User: The target is the TIGR01244 family sulfur transferase from Blastomonas marina.

Target sequence: MSTFKPLSDTVFTSPQIDPSDLAEAKAQGITLVVNNRPDDEEAGQPAGAEIEAAARTLGLDYVAIPISGTFEAAKVDAMRDALAKNDGKTLAFCRTGTRSAHLWGLAEARDGSPLDAIKQAGADAGYDLSRLDALLAQL

Starting minibinder: GEEEERRRRRLAEEAARRLRRFYEERGRRVLSVEIYIDPDGEVWVFLPSEDSPTPTVYTLSISSREAVERFFRRLERSQ

Backbone model:
Amino acid sequence: MSTFKPLSDTVFTSPQIDPSDLAEAKAQGITLVVNNRPDDEEAGQPAGAEIEAAARTLGLDYVAIPISGTFEAAKVDAMRDALAKNDGKTLAFCRTGTRSAHLWGLAEARDGSPLDAIKQAGADAGYDLSRLDALLAQL
Amino acid sequence: GEEEERRRRRLAEEAARRLRRFYEERGRRVLSVEIYIDPDGEVWVFLPSEDSPTPTVYTLSISSREAVERFFRRLERSQ
């Protein structure tokens, strides 16, 4: 079951999605899909290209910003740009949603949002974002 | 259950030791290794070093020994 967890009015996260989840994403007003998961992390993982094709068939935008290991400043800025350009709602996913939630938090912090508010939004969605302080320091 | 949690913990500890070795072999002076496994089972590794006043934080999205191997393959390619 795909679960789109709200981080804000416009940004949602999910664990790994399948191409078949995108019709529901569109029905919920998603206009951009952000894939934060590198291809080939696990056997049986849907290919990002298949998710992209399904998204584009439904008229959704798609961007891959894969996170493996560290959160690089360039990846944070790519996320900021993607969120700023999207007119509708964004769905970001990785294996569990956790990397997507952290990348969102870093993007919001770089845009000047209060860190305590970001962490609370994460907690409300079920994510522990206490590590954001350390992640911000290493950018 | 408990057996799965112990397996995840052992896998995370193995991956963290491997990550430390990876950077030490490449000249980084790693002072210690700390790990945190979040409720979703994602592994976070903290590697303080002499070269930085703050620890480097890594996210390791690993669920199996194969996933660990794939993670390090990606890490090696990025070097």
């Amino acid at each position: 079951m795909s679960t789109f967890k709200p981080l804000s009015d416009t940004v949602f996260t999910s664990p790994q999605i399948d191409p078949s989840d995108l019709a529901e994403a569109k029905a919920q007003g998603i206009t951009l899909v952000v894939n934060n998961r590198p291809d080939d992390e696990e056997a049986g993982q849907p290919a990002g290209a298949e998710i992209e094709a399904a998204a584009r068939t439904l008229g959704l935008d798609y961007v891959a910003i894969p996170i493996s290991g560290t959160f690089e400043a360039a990846k944070v800025d790519a996320m900021r740009d993607a969120l700023a350009k999207n007119d509708g709602k964004t769905l970001a996913f990785c294996r569990t949603g956790t990397r997507s939630a952290h990348l969102w938090g870093l993007a919001e912090a770089r845009d000047g949002s209060p860190l305590d508010a970001i962490k609370q939004a994460g907690a409300d969605a079920g994510y522990d974002l206490s590590r954001l302080d350390a992640l911000l320091a290493q950018l | 259950g408990e057996e799965e949690e112990r397996r995840r913990r052992r896998l995370a500890e193995e991956a963290a030791r491997r990550l430390r070795r990876f950077y030490e072999e490449r000249g980084r002076r790693v002072l210690s290794v700390e790990i945190y496994i979040d409720p979703d089972g994602e592994v976070w590794v903290f590697l303080p070093s002499e070269d930085s006043p703050t620890p480097t934080v890594y996210t390791l999205s690993i669920s199996s020994r194969e996933a660990v191997e794939r993670f390090f393959r990606r890490l090696e390619r990025s070097q």

All structures and binding effects here are predictions from computer-built interfaces, not measurements.

The first trial is T59E. Binder T59, on the third strand, shares a backbone hydrogen bond with target G69 and rests against target G69, F71 and R99. True or false: the mutation changes predicted binding very little.

Model: False; predicted binding deteriorates sharply, and no reliable complex emerges. Despite the nearby target R99, a charged side chain may be costly to bury beside target F71. The starting sequence remains the working design.

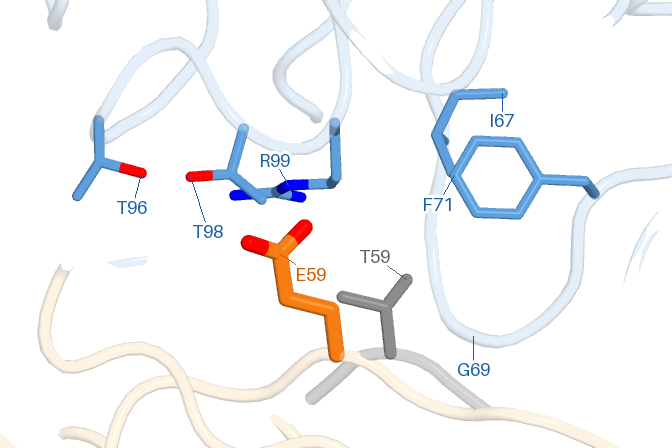
T59E near target G69, F71 and R99, with the old side chain gray, the new one orange and target residues blue. Here and below, any dashes link polar atoms that lie close in one sampled model; some don't hold up in repeat predictions, and the text doesn't count them.

User: Binder E42, on the second strand, forms a salt bridge with target R95, hydrogen-bonds to target T96 and lies against T96 and T98. Verdict on E42G?

Model: Predicted to be highly detrimental. The binder finds no convincing placement. Glycine offers none of those side-chain interactions and may also loosen the strand.

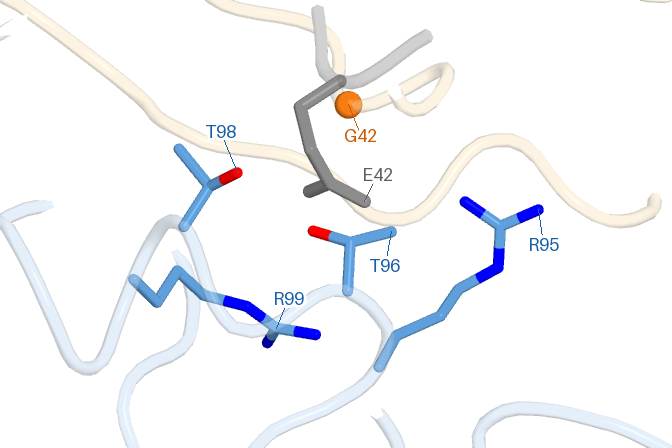
E42G beside target R95, T96 and T98.

User: E42Y replaces that same partner of target R95 and T96 with tyrosine. In short, what is the expected effect?

Model: It is expected to diminish binding greatly, again leaving the complex uncertain. A large side chain with a hydroxyl is apparently no substitute, which suggests that glutamate's charge and shape matter.

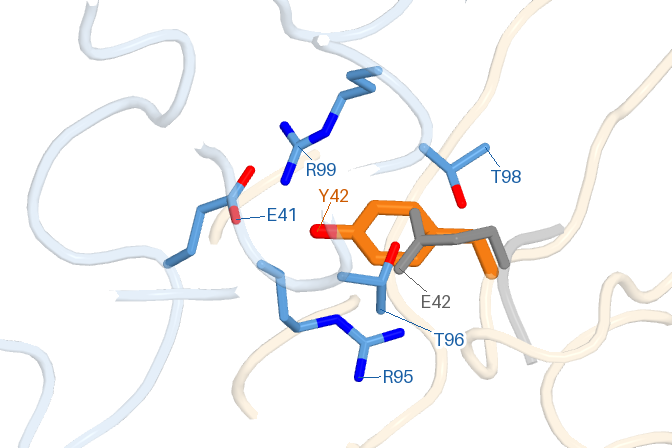
E42Y overlaid on the working design's pose, near target R95, T96 and T98.

User: Binder F71, in the second helix, sits against target G69. Is F71L harmful or helpful to the complex?

Model: Very harmful, as modelled, with no dependable binding arrangement. A flat ring may cover the exposed backbone of a glycine better than branched leucine does, or it may support the binder's own fold.

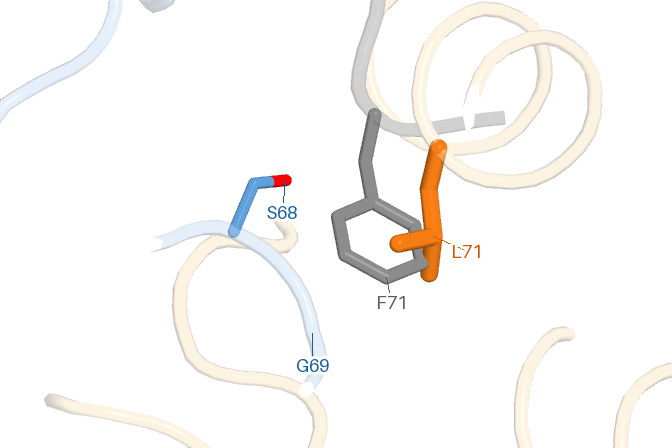
F71L next to target S68 and G69.

User: Binder P55, in a loop, only grazes target Q138. Does P55F leave binding unchanged?

Model: No, predicted binding goes down. The ring merely brushes target A134 and Q138. Binder T56 gains a backbone hydrogen bond to target Q138, but binder V57 loses its packing on target A134, binder T59 its packing on target G69, and binder S61 its hydrogen bond to target R99. Proline's rigidity may help position the strand that follows.

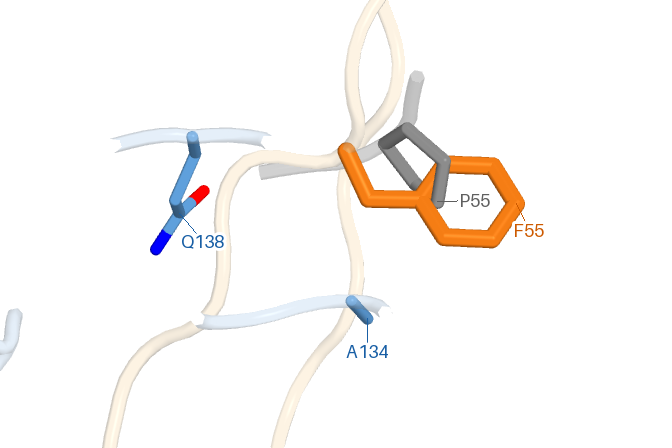
P55F near target A134 and Q138.

User: Binder W44, on the second strand, nestles against target F71, T98, H102 and R131. Is complex formation favoured or disfavoured by W44S?

Model: Strongly disfavoured in the prediction, which yields no trustworthy pose. Tryptophan spans a broad patch of the target, and little serine probably leaves a hollow there.

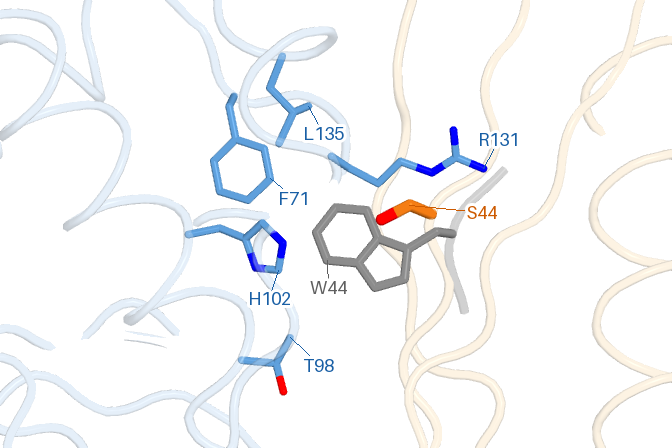
W44S among target F71, T98, H102 and R131.

User: Binder R70, in the second helix, hydrogen-bonds to the backbone of target D40 and leans on target E41. True or false: R70Q changes predicted binding very little.

Model: False; predicted binding deteriorates badly. Glutamine hardly reaches target D40. Binder S63 shifts its hydrogen bond from target E42 to the backbone of target E41, and binder R8 comes close to the similarly charged target R95. This acidic target loop likely suits a long, positive side chain.

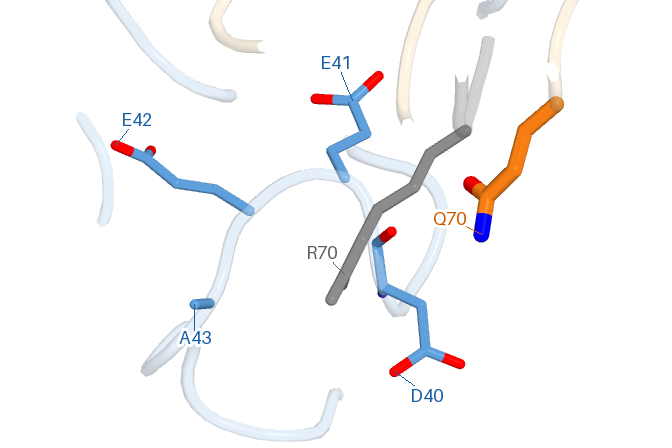
R70Q by target D40, E41 and E42.

User: Binder S61, in a loop, hydrogen-bonds to target R95 and R99. Verdict on S61N?

Model: Severely detrimental, by prediction; the binding geometry is left unresolved. Asparagine can also accept hydrogen bonds, so serine's small size and exact reach may be what count.

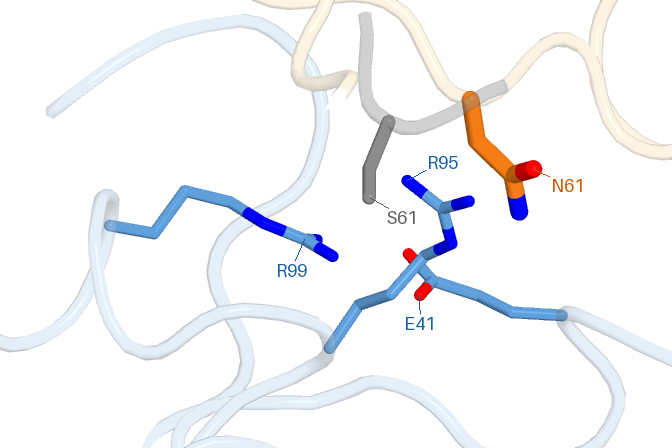
S61N near target E41, R95 and R99.

User: Binder S63, just before the second helix, hydrogen-bonds to target E42. Briefly, what is the expected effect of S63G?

Model: It is expected to weaken binding greatly, and no credible complex forms. Glycine removes the hydroxyl, but added flexibility at the start of the helix could matter as much as the lost bond.

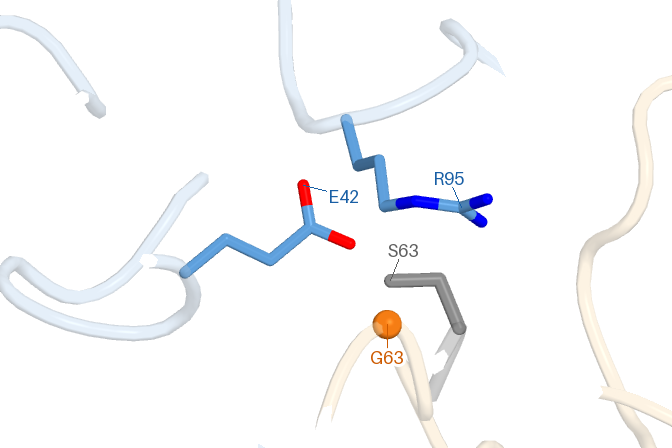
S63G beside target E42 and R95.

User: S61R puts arginine in place of the binder serine that bonds to target R95 and R99. Is it harmful or helpful?

Model: Predicted to be very harmful, with no clear docking position. As with asparagine, extra size may be the problem, here probably compounded by repulsion from the target's arginines.

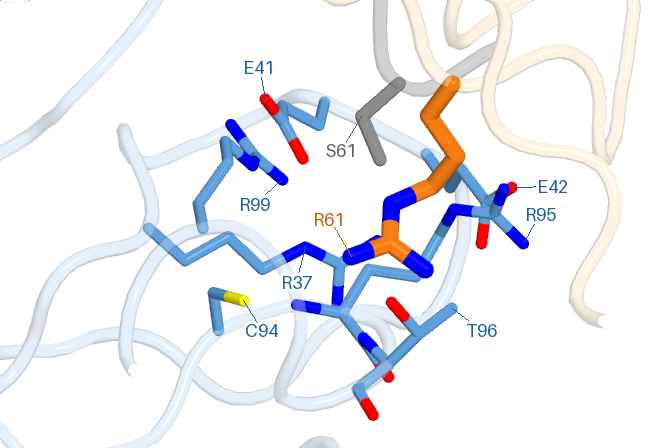
S61R superimposed on the working design's pose, near target E41, R95 and R99.

User: Binder R74, in the second helix, touches target P38, forms a salt bridge with target E41 and hydrogen-bonds to target S68. Does R74D leave binding unchanged?

Model: No, predicted binding goes down steeply, and the binder cannot be placed with confidence. Aspartate is probably too short for those contacts and brings negative charge toward an already acidic loop.

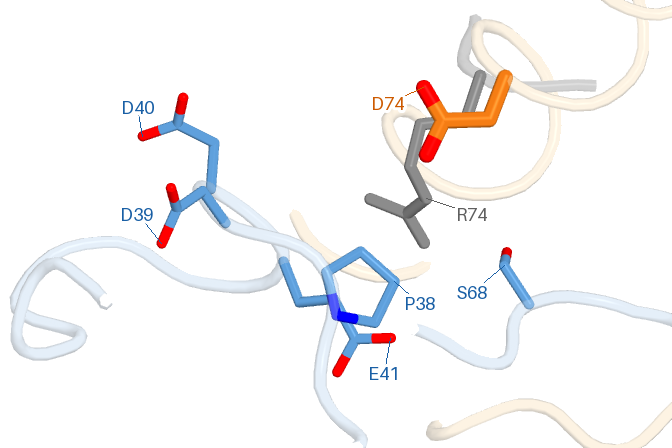
R74D overlaid on the working design's pose, near target P38, E41 and S68.

User: Binder D40, in the loop between the first two strands, rests on target T96 and hydrogen-bonds to target T98. Is complex formation favoured or disfavoured by D40N?

Model: Favoured, according to the prediction. Asparagine keeps the bond to target T98 and adds one to the backbone of target G126, although its packing on target T96 goes, as does that of binder V57 on target A134. The likely advantage is that an amide can donate a hydrogen bond to a backbone carbonyl, which charged aspartate cannot. D40N joins the working design.

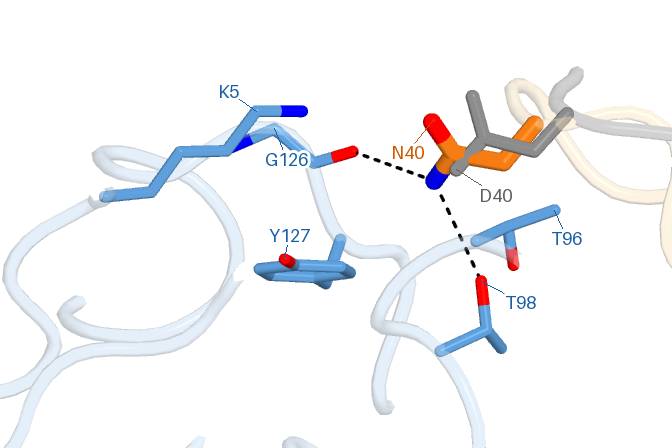
D40N near target T96, T98 and G126.

User: Binder T59 bonds to the backbone of target G69 and contacts target G69, F71 and R99. True or false: compared with the new working design, T59F changes predicted binding very little.

Model: True. Phenylalanine preserves the backbone bond and lies against target T98 and R99, giving up the packing on target G69 and F71. Binder Y58 also loses touch with target G69. Gains and losses may cancel, and the contrast with T59E suggests that this site accepts bulk more readily than negative charge. The working design keeps T59.

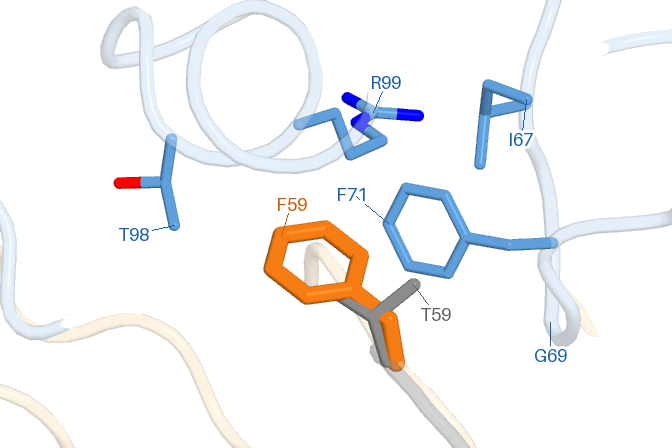
T59F near target G69, F71, T98 and R99.

User: Binder A67, in the second helix, makes only glancing contact with target E41 and E42. Verdict on A67M?

Model: Predicted to be beneficial. Methionine settles against target E42 and R95, while binder R70 gains packing on target E42 and binder R74 on target S68. The flexible, nonpolar chain probably fills space along the carbon stems of those charged target residues. Binder S63 loses its hydrogen bond to target E42, so that bond alone may not explain the S63G result. The working design now carries D40N/A67M.

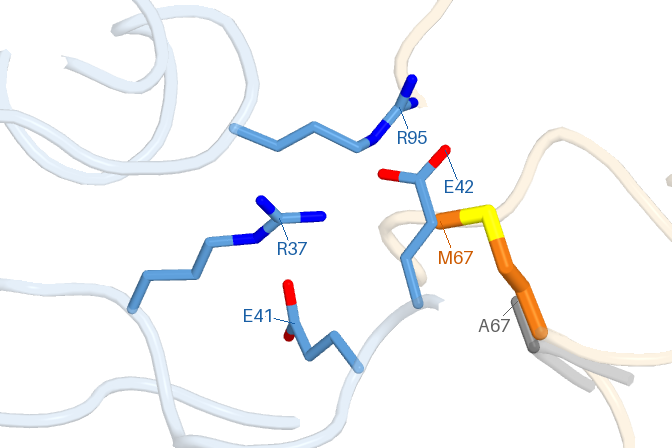
A67M beside target E41, E42 and R95.

User: S61I swaps the binder serine that bonds to target R95 and R99 for isoleucine. In short, what is the expected effect?

Model: It is expected to diminish binding greatly. Isoleucine touches target E41 and loses the bonds to the arginines. Binder E42 moves its salt bridge from target R95 to R99, and binder N40 lets go of target G126. Together with S61N and S61R, this suggests a site that needs a small hydroxyl side chain.

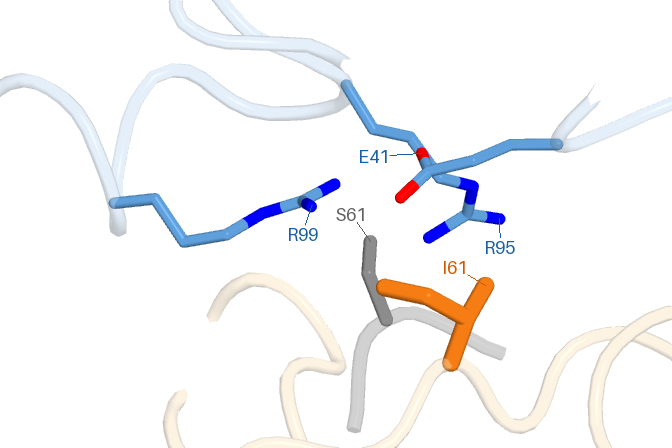
S61I near target E41, R95 and R99.

User: Binder E66, in the second helix, just skims target A43. Is E66V harmful or helpful?

Model: Very harmful in the prediction. Valine makes no lasting target contact, yet binder N40 loses its bond to target T98, binder P39 slips off target D128, binder E42 loses its packing on target T96, and binder R8 approaches the positive target R95. Position 66's own contacts do not explain this. Valine's poor fit in helices, or the lost negative charge, may act indirectly.

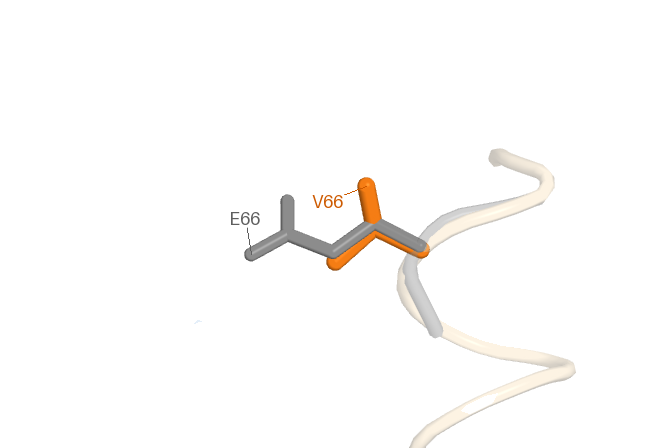
E66V with the earlier binder laid onto the new pose, and no target residue near enough to draw.

User: Binder E42 still pairs with target R95, bonds to target T96 and rests on T96 and T98. Does E42K leave binding unchanged?

Model: No, predicted binding drops sharply, with no reliable pose. Lysine would set a positive charge beside target R95 and R99. Like glycine and tyrosine, it lacks the carboxylate that this site appears to need.

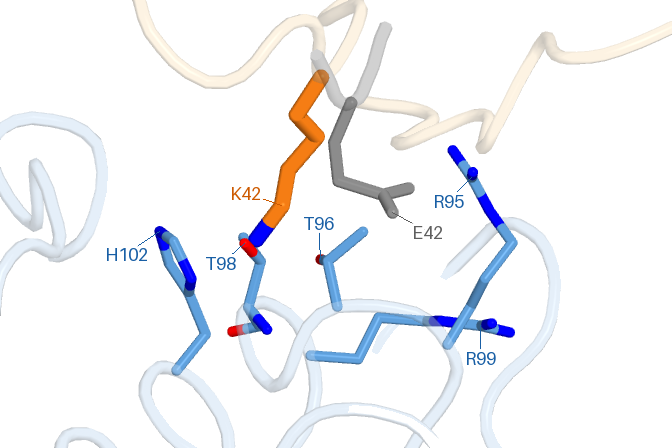
E42K superimposed on the working design's pose, near target R95, T96 and R99.

User: Which design is best overall, and what does this target want from a binder?

Model: The best is D40N/A67M, which has a confidently modelled interface and is predicted to bind far better than the start.

Final sequence: GEEEERRRRRLAEEAARRLRRFYEERGRRVLSVEIYIDPNGEVWVFLPSEDSPTPTVYTLSISSREMVERFFRRLERSQ

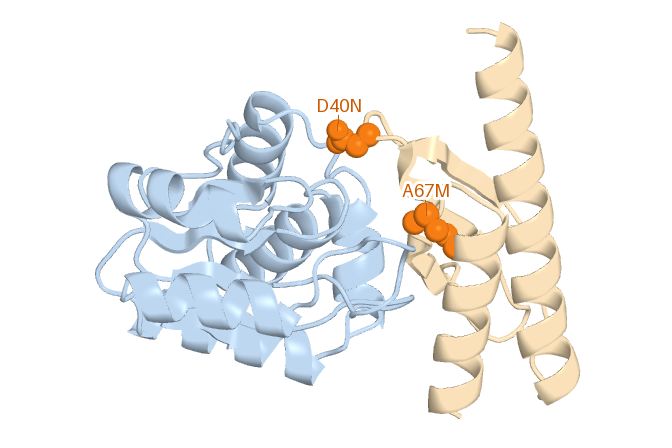
The whole final complex, with the target pale blue, the binder pale orange and the side chains changed by D40N/A67M as orange spheres.

The predictions favour glutamate at binder position 42 and a small serine at 61, facing the target's basic R95 and R99 region. They favour long, positive arginines at binder 70 and 74 against the acidic loop around target E41. Aromatic rings suit binder 44, against target F71, H102 and R131, and binder 71, over target G69. Binder 59 pairs with the backbone of target G69 and accepts threonine or phenylalanine.

The predicted gains come from an amide at binder 40, reaching target T98 and G126, and methionine at binder 67, lying against target E42 and R95.

The predictions argue against removing the negative charge at binder 42, enlarging 61, shrinking 44, or placing acidic residues at 59 or 74. They also favour keeping binder P55, S63 and E66, since replacing even residues with little target contact can unsettle the modelled interface.